# Redesigning a minibinder for a YbjN domain-containing protein

The target, a YbjN domain-containing protein from Gammaproteobacteria: MQPNTPSDSPSPLEQYIEQLRAMEIDIEAMDAQAARIRQDHLEFVLVVATDEPAFFQLMLPGVWQAADAANRLLLLETANDVMNTLKAAKLVVHNEAVHVSVEQFVEGPDQGVALIPGLLELLKSAVAEFQERLGMGEAPRVH

The starting 64-residue minibinder: SFSFDLYKATKDPKALRAAKARLRQAIREADEGGSGDDEEDREFYQRMLDFLESIEENDPKLRQ

The two are predicted to dock like this:
């Protein structure tokens, strides 16, 4: 019986996963350096490189998909506006999708794990701001 | 799944090609699975594939 292996030290990503699960965050590995987080009907990706453990990326891929090419310029302008009003969030428009992300340097996994719940809220706020600006037809306000 | 490396895919064109191939395979397998959970996974994989394509388009070193 072989209950352990010689290189059985947890990877940086595995340390994040273990601790985030202890906080009841739904997270599963995608590969050795990336994991999927499910929250609020959204699917996020956490990337923690084994050879760069003091850095992580948290991403919400494909937030918006518009139906035609005319929307691409509007998506670009909206993404730029959102980035000018939010700290740390990056929005990348490709085709008719918007990818929202944040990248963070940390001292180690404990600090990174502590930041992630707030960063998930930041990314959800970026989505909400993007949708609000894009959808000028929100319920009308009466003066 | 194993054998692709999302982090390295953003840095190395061979890894990027492998990651895209792996995602396309996962999409095909989800299409053949026939469950509602497979459809949610399929959509996620499609969004990840689009993400990798955006990286490739914006970085000439990754286009080979």
């Amino acid at each position: 019986m072989q209950p352990n292996t010689p290189s059985d030290s947890p990877s940086p990503l595995e340390q994040y996963i273990e601790q985030l699960r202890a906080m009841e965050i739904d997270i599963e590995a995608m590969d050795a350096q990336a994991a999927r987080i499910r929250q609020d009907h959204l699917e996020f990706v956490l990337v923690v490189a084994t050879d760069e453990p003091a850095f992580f990326q948290l991403m919400l891929p494909g937030v918006w998909q518009a139906a035609d090419a005319a929307n691409r310029l509007l998506l670009l302008e909206t993404a730029n506006d959102v980035m000018n009003t939010l700290k740390a969030a990056k929005l990348v428009v490709h085709n008719e999708a918007v990818h929202v992300s944040v990248e963070q340097f940390v001292e180690g996994p404990d600090q990174g794990v502590a930041l992630i719940p707030g960063l998930l809220e930041l990314l959800k706020s970026a989505v909400a701001e993007f949708q609000e600006r894009l959808g000028m037809g929100e319920a009308p306000r009466v003066h | 799944s194993f054998s692709f490396d999302l982090y390295k895919a953003t840095k190395d064109p061979k890894a990027l090609r492998a990651a895209k191939a792996r995602l396309r395979q996962a999409i095909r397998e989800a299409d053949e699975g026939g469950s509602g959970d497979d459809e949610e996974d399929r959509e996620f994989y499609q969004r990840m594939l689009d993400f990798l394509e955006s990286i490739e388009e914006n970085d000439p070193k990754l286009r080979q």

The site lies across the target's strands and neighbouring loops. The binder's first helix sits by target Gln33, Ala34, Val47 and Ala49, while its third runs from target Arg36 and Arg38 past Met59 and Pro61 to His94 and His99.

All structures and binding effects here come from computation, not from experiments. Each variant is compared with the reference, the best design up to that point.

## p.Arg47Ala and p.Glu57Asp

Shortening these two third-helix side chains is predicted to be beneficial. Binder Ala47 still rests on target Pro61 but gives up arginine's contact with Gly62, and Asp57 keeps the hydrogen bond to target His94. The extra length seems unnecessary, though the contacts do not explain the gain. Both replacements enter the reference.

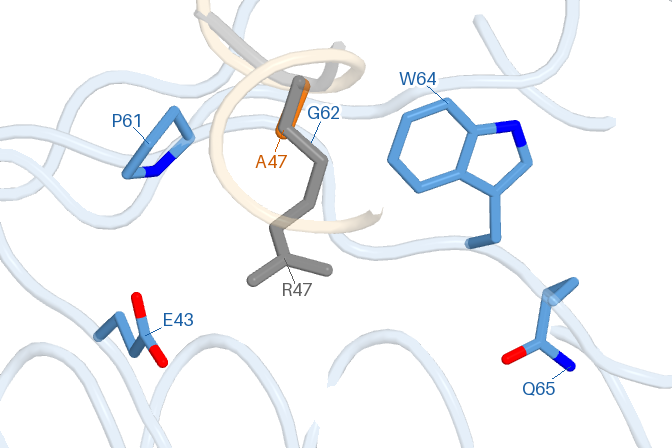
The p.Arg47Ala replacement near target Pro61 and Gly62, with the old side chain gray, the new one orange and target residues blue. Here and below, any dashes link polar atoms that lie close in one sampled model; the discussion ignores those that don't recur across predictions.

## p.Ala47His and p.Asp50His

With these two histidines, the modelled interaction gets much weaker, and the binder has no reliable placement. In the reference, Ala47 lies against target Pro61 and Asp50 hydrogen-bonds to target His94, Asn95 and His99. Either new ring may crowd this stretch.

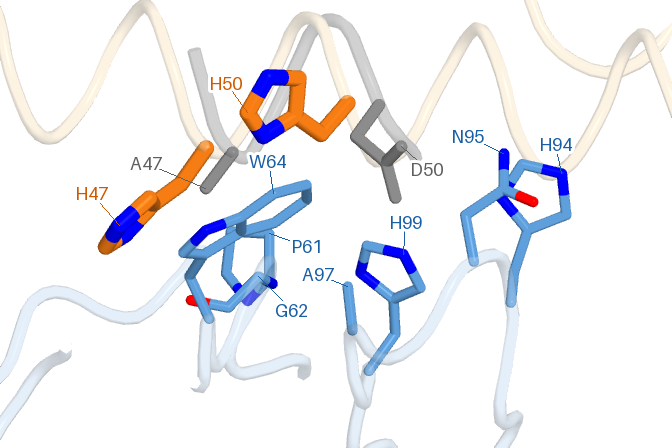
The p.Asp50His and p.Ala47His replacements near target Pro61, His94 and His99.

## p.Asp5Glu, p.Glu40Leu and p.Phe51Met

This trio is predicted to be deleterious. Binder Glu5, in the opening loop, trades a hydrogen bond to target Gln33 for a backbone one to Asp31. Leu40 removes a like-charge pairing with target Glu43. Met51 keeps contact with target Met59 and His99 and reaches Pro61, while binder Met48 shifts from Pro61 to target Met30. Losing the Gln33 bond or the rigid ring may outweigh the charge relief.

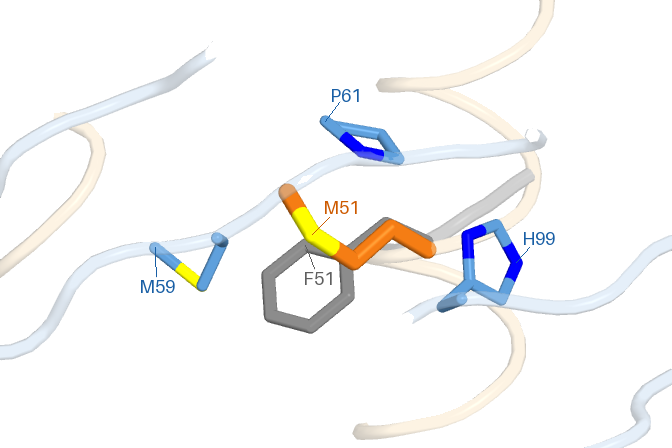
The p.Phe51Met replacement beside target Met59, Pro61 and His99.

## p.Tyr7His and p.Ser54Thr

Together these are predicted to be very harmful. Binder His7 still meets target Gln33 and Ala49, but loses tyrosine's packing on Val47 and hydrogen bonds to Asp51 and Glu52, probably for lack of reach. Thr54 gains hydrogen bonds to target His94 and His99, while binder Asp50 lets go of His94 and Asn95 and bonds to target Gln65.

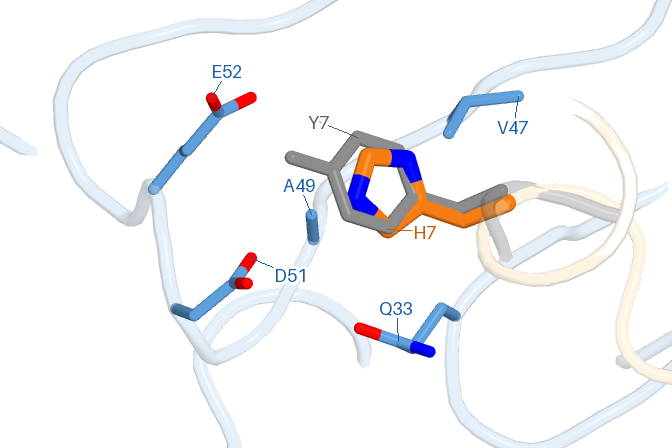
The p.Tyr7His replacement among target Val47, Ala49, Asp51 and Glu52.

## p.Ser54Ile and p.Asp57Phe

The modelled interaction weakens sharply with this pair, leaving no dependable binding geometry. Binder Ser54 had nestled against target His94, and Asp57 had hydrogen-bonded to it. Larger hydrophobic side chains cannot supply that bond and may not fit.

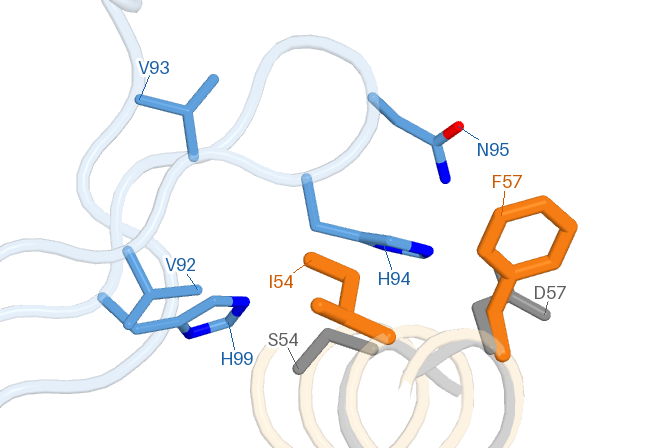
The p.Ser54Ile and p.Asp57Phe replacements near target His94, with the variant overlaid on the earlier pose.

## p.Tyr7Phe and p.Phe51Ile

This combination is predicted to be strongly deleterious, and the binder's position becomes uncertain. Binder Phe7 lacks the hydroxyl that suits target Asp51 and Glu52. Ile51 puts a branched side chain where a flat ring lay on target Met59 and His99. Either could be responsible.

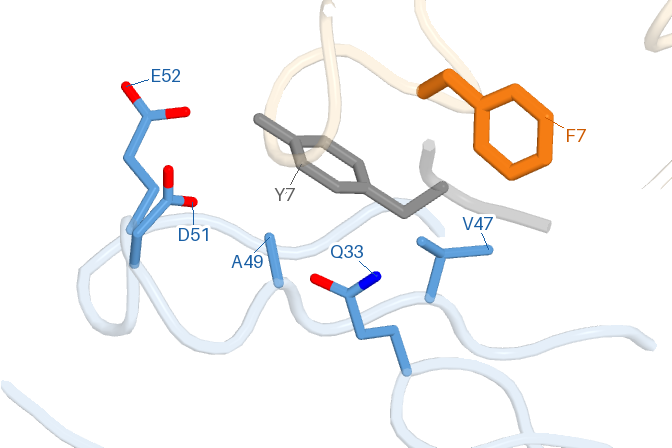
The p.Tyr7Phe replacement near target Val47, Asp51 and Glu52.

## p.Asp5Phe and p.Phe51Ile

Here the modelled interaction gets far weaker, with no convincing complex. Binder Phe5 cannot make aspartate's side-chain hydrogen bond to target Gln33. Seeing Ile51 again casts suspicion on removing the ring from target Met59 and His99, but does not isolate that effect.

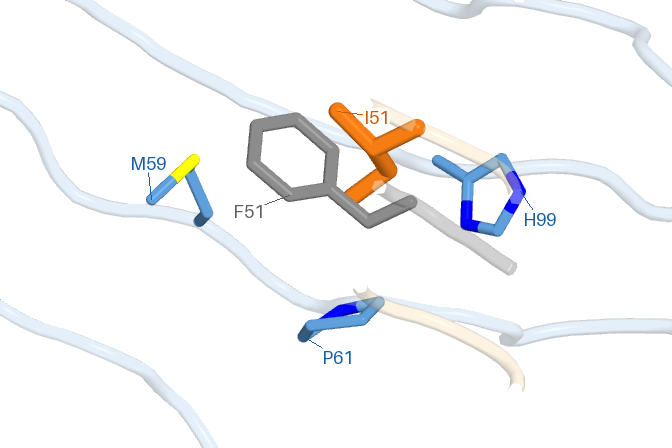
The p.Phe51Ile replacement beside target Met59 and His99.

## p.Ser1Leu and p.Thr10Gln

These replacements are predicted to be helpful. Neither original residue touches the target consistently, nor does Leu1, but the longer Gln10 reaches from the first helix to hydrogen-bond with target Gln57. Binder Leu6 also gains packing on target Val47, and Asp57 on His94. The new bond is a plausible cause, and both replacements are carried forward.

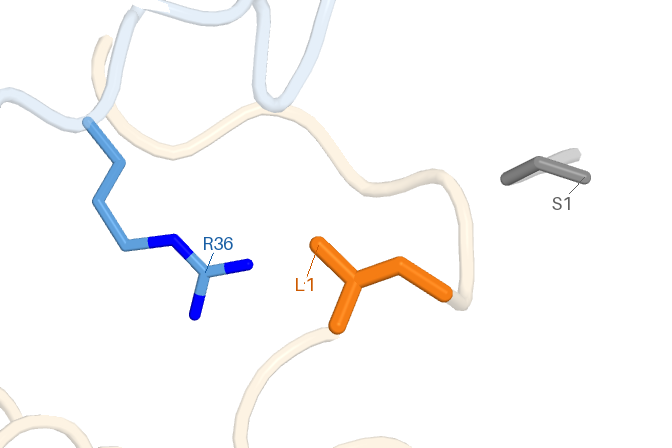
The p.Ser1Leu replacement with target Arg36, the old binder overlaid on the new pose.

## p.Phe44Tyr and p.Phe51Tyr

Adding a hydroxyl to each ring is predicted to be harmful. Binder Phe44 had packed against target Met30, Arg36, Glu43 and Val45, whereas Tyr44 keeps only Glu43. Tyr51 retains its packing and adds a hydrogen bond to target Gln57, although binder Asp57 loses packing on His94. The lost contacts at binder position 44 look the likelier cost.

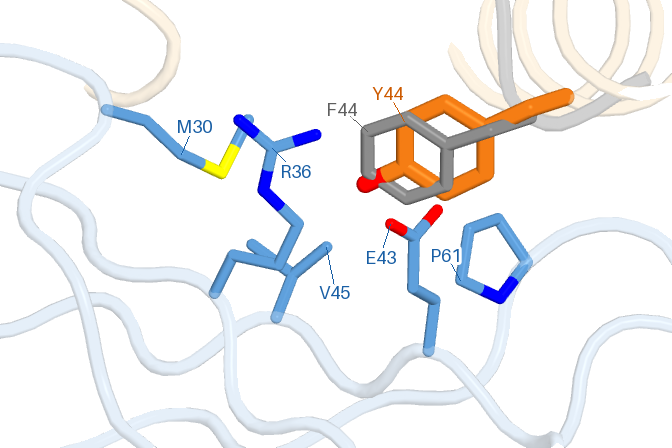
The p.Phe44Tyr replacement among target Met30, Arg36, Glu43 and Val45.

## p.Phe4Met and p.Asp5Ala

The modelled interaction becomes much weaker with these loop replacements. Binder Met4 loses phenylalanine's glancing contact with target Met30 and Asp31. Ala5 drops the hydrogen bond to target Gln33, and binder Tyr7 loses its bond to Asp51. Removing the negative charge beside target Asp31 apparently does not compensate.

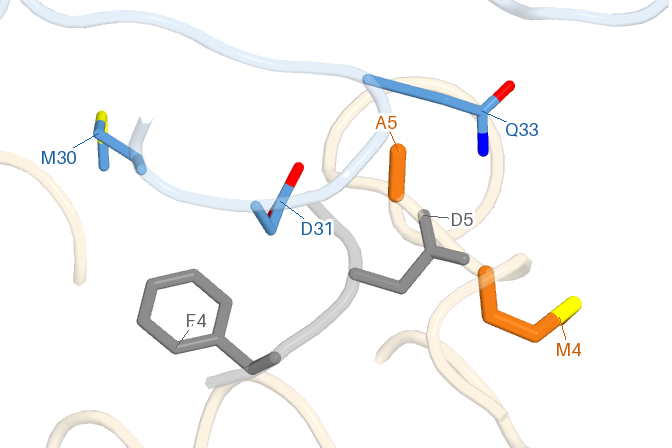
The p.Asp5Ala and p.Phe4Met replacements near target Met30, Asp31 and Gln33.

## p.Tyr7Arg, p.Glu32Ala and p.Glu43Val

This set is predicted to be neutral. Binder Arg7 loses contact with target Gln33 and Asp51, but still packs on Val47 and Ala49 and forms a salt bridge with Glu52, as does binder Lys11. Binder positions 32 and 43 make no lasting contact before or after. Arginine's long stem and charged tip seem to stand in for tyrosine's ring and hydroxyl. The reference is unchanged.

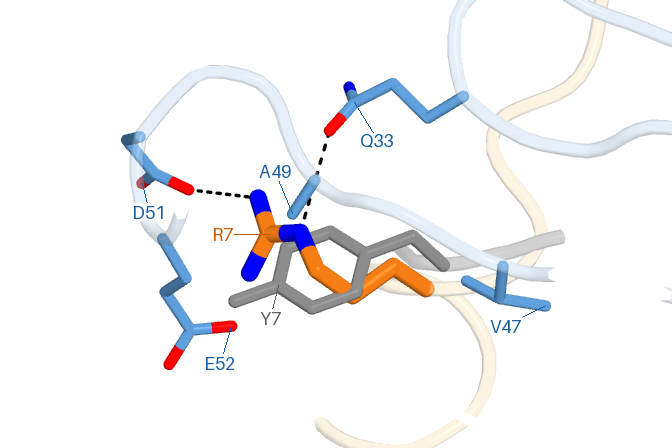
The p.Tyr7Arg replacement near target Val47, Ala49 and Glu52.

## p.Phe4Tyr and p.Phe44Ile

These two are predicted to be highly deleterious, and no trustworthy pose emerges. Binder Phe4 only grazes the target, while Phe44 spans target Met30, Arg36, Glu43 and Val45. Isoleucine probably cannot cover that patch, although Tyr4 may contribute.

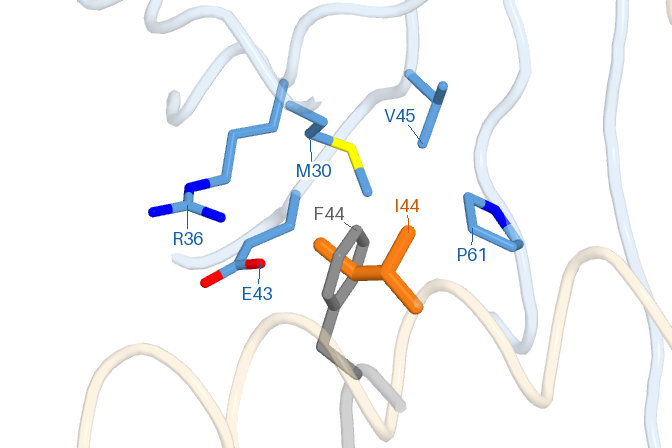
The p.Phe44Ile replacement among target Met30, Arg36 and Val45.

## p.Asp5Trp and p.Ala47Phe

Introducing these aromatics is predicted to be very harmful, leaving the binding mode unresolved. Binder Trp5 replaces a small polar partner of target Gln33, and Phe47 replaces a methyl group against target Pro61. Arginine once fitted at binder position 47, so any trouble there may reflect ring shape more than length.

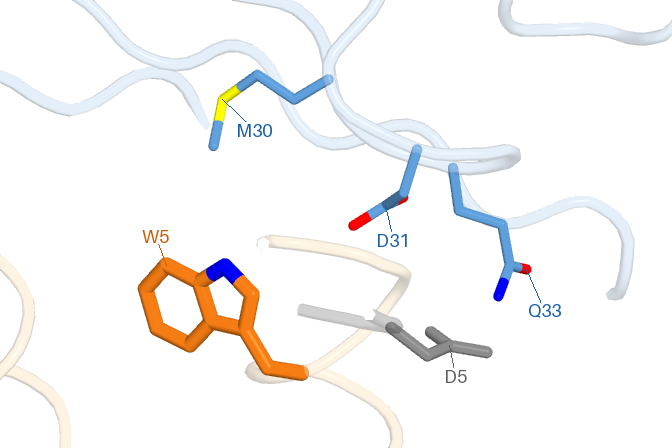
The p.Asp5Trp replacement near target Asp31 and Gln33, with the variant overlaid on the earlier pose.

## p.Asp5Ser, p.Met48Leu and p.Asp50Ala

With these three, the modelled interaction gets stronger. Binder Ser5 keeps the hydrogen bond to target Gln33 without a negative charge beside Asp31, which may explain the gain. Leu48 only brushes target Met30, Val45 and Pro61, where methionine had packed on Pro61. Ala50 gives up the bonds to target His94, Asn95 and His99, so these appear dispensable. Binder Leu1 now packs on target Ala29 and Met30, while Leu6 leaves Val47. All three replacements join the reference.

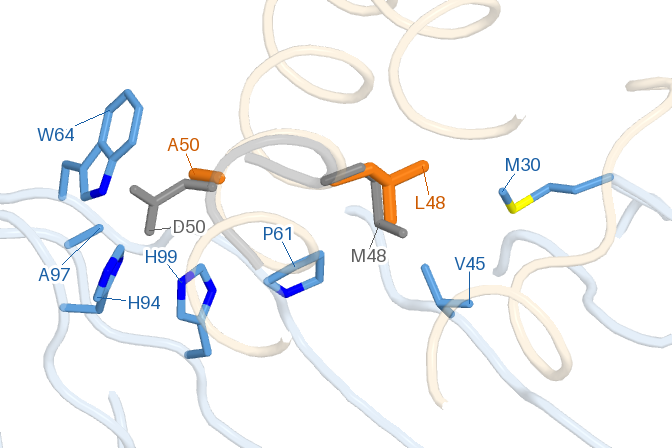
The p.Asp50Ala and p.Met48Leu replacements near target Val45, Pro61, His94 and His99.

## p.Phe44Lys, p.Tyr45Ile and p.Ala50Arg

This trio is predicted to be severely deleterious, with no credible docking. Binder Lys44 swaps a well-packed ring for a positive charge near target Arg36, and Arg50 brings bulk beside target His94 and His99. Binder Tyr45 had no persistent target contact, so the effect of replacing it is unclear.

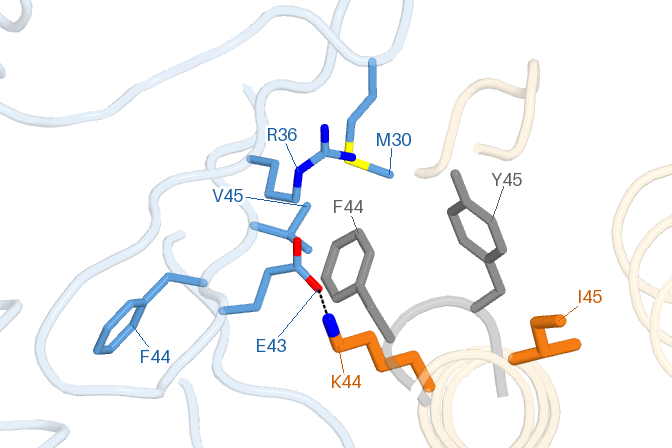
The p.Phe44Lys and p.Tyr45Ile replacements near target Met30, Arg36 and Val45.

## p.Phe2Val, p.Phe4Tyr and p.Phe44Ile

Replacing these phenylalanines makes the modelled interaction far weaker and the pose unreliable. Binder Phe2 had packed on target Met30 and shared a backbone hydrogen bond with it. Valine could keep that bond but offers less surface, and the accompanying pair has already fared poorly without it.

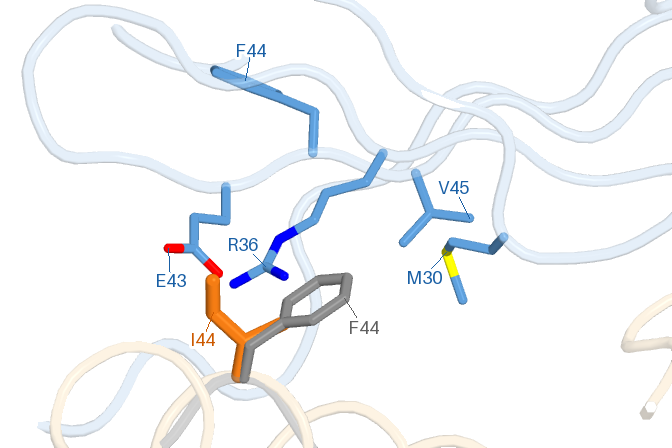
The p.Phe44Ile replacement near target Met30 and Val45, with the variant overlaid on the earlier pose.

## What the target wants from a binder

The best design carries p.Ser1Leu, p.Asp5Ser, p.Thr10Gln, p.Arg47Ala, p.Met48Leu, p.Asp50Ala and p.Glu57Asp. It is predicted to bind far better than the starting design, with a confidently modelled interface.

Its sequence: LFSFSLYKAQKDPKALRAAKARLRQAIREADEGGSGDDEEDREFYQALLAFLESIEDNDPKLRQ

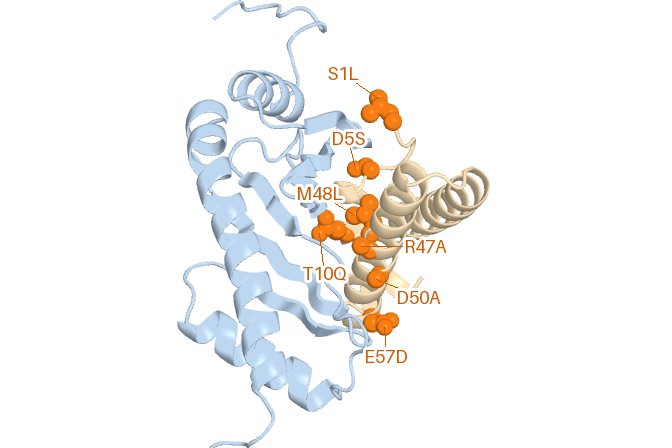
The final complex, with the target pale blue, the binder pale orange and side chains that differ from the start as orange spheres.

Because replacements always came in groups, preferences at single positions are inferences. The predictions favor phenylalanine at binder position 44, over target Met30 and Val45, and at 51, over target Met59 and His99. Binder position 7 suits tyrosine or arginine, which both pack on target Val47 and offer a polar tip to Glu52.

Around these anchors, the favored design has a small, uncharged hydrogen-bonding residue at binder position 5 for target Gln33, glutamine at 10 for target Gln57, alanines at 47 and 50, and short polar side chains at 54 and 57 for target His94. Binder Leu1 and Phe2 cover target Met30, and Leu6 rests on Ala34. Binder Asp41, never varied, forms salt bridges with target Arg36 and Arg38.

The predictions argue against replacing Phe44 or Phe51, removing position 7's reach to target Glu52, placing rings at binder positions 5 or 47, and adding bulk against target His94 and His99.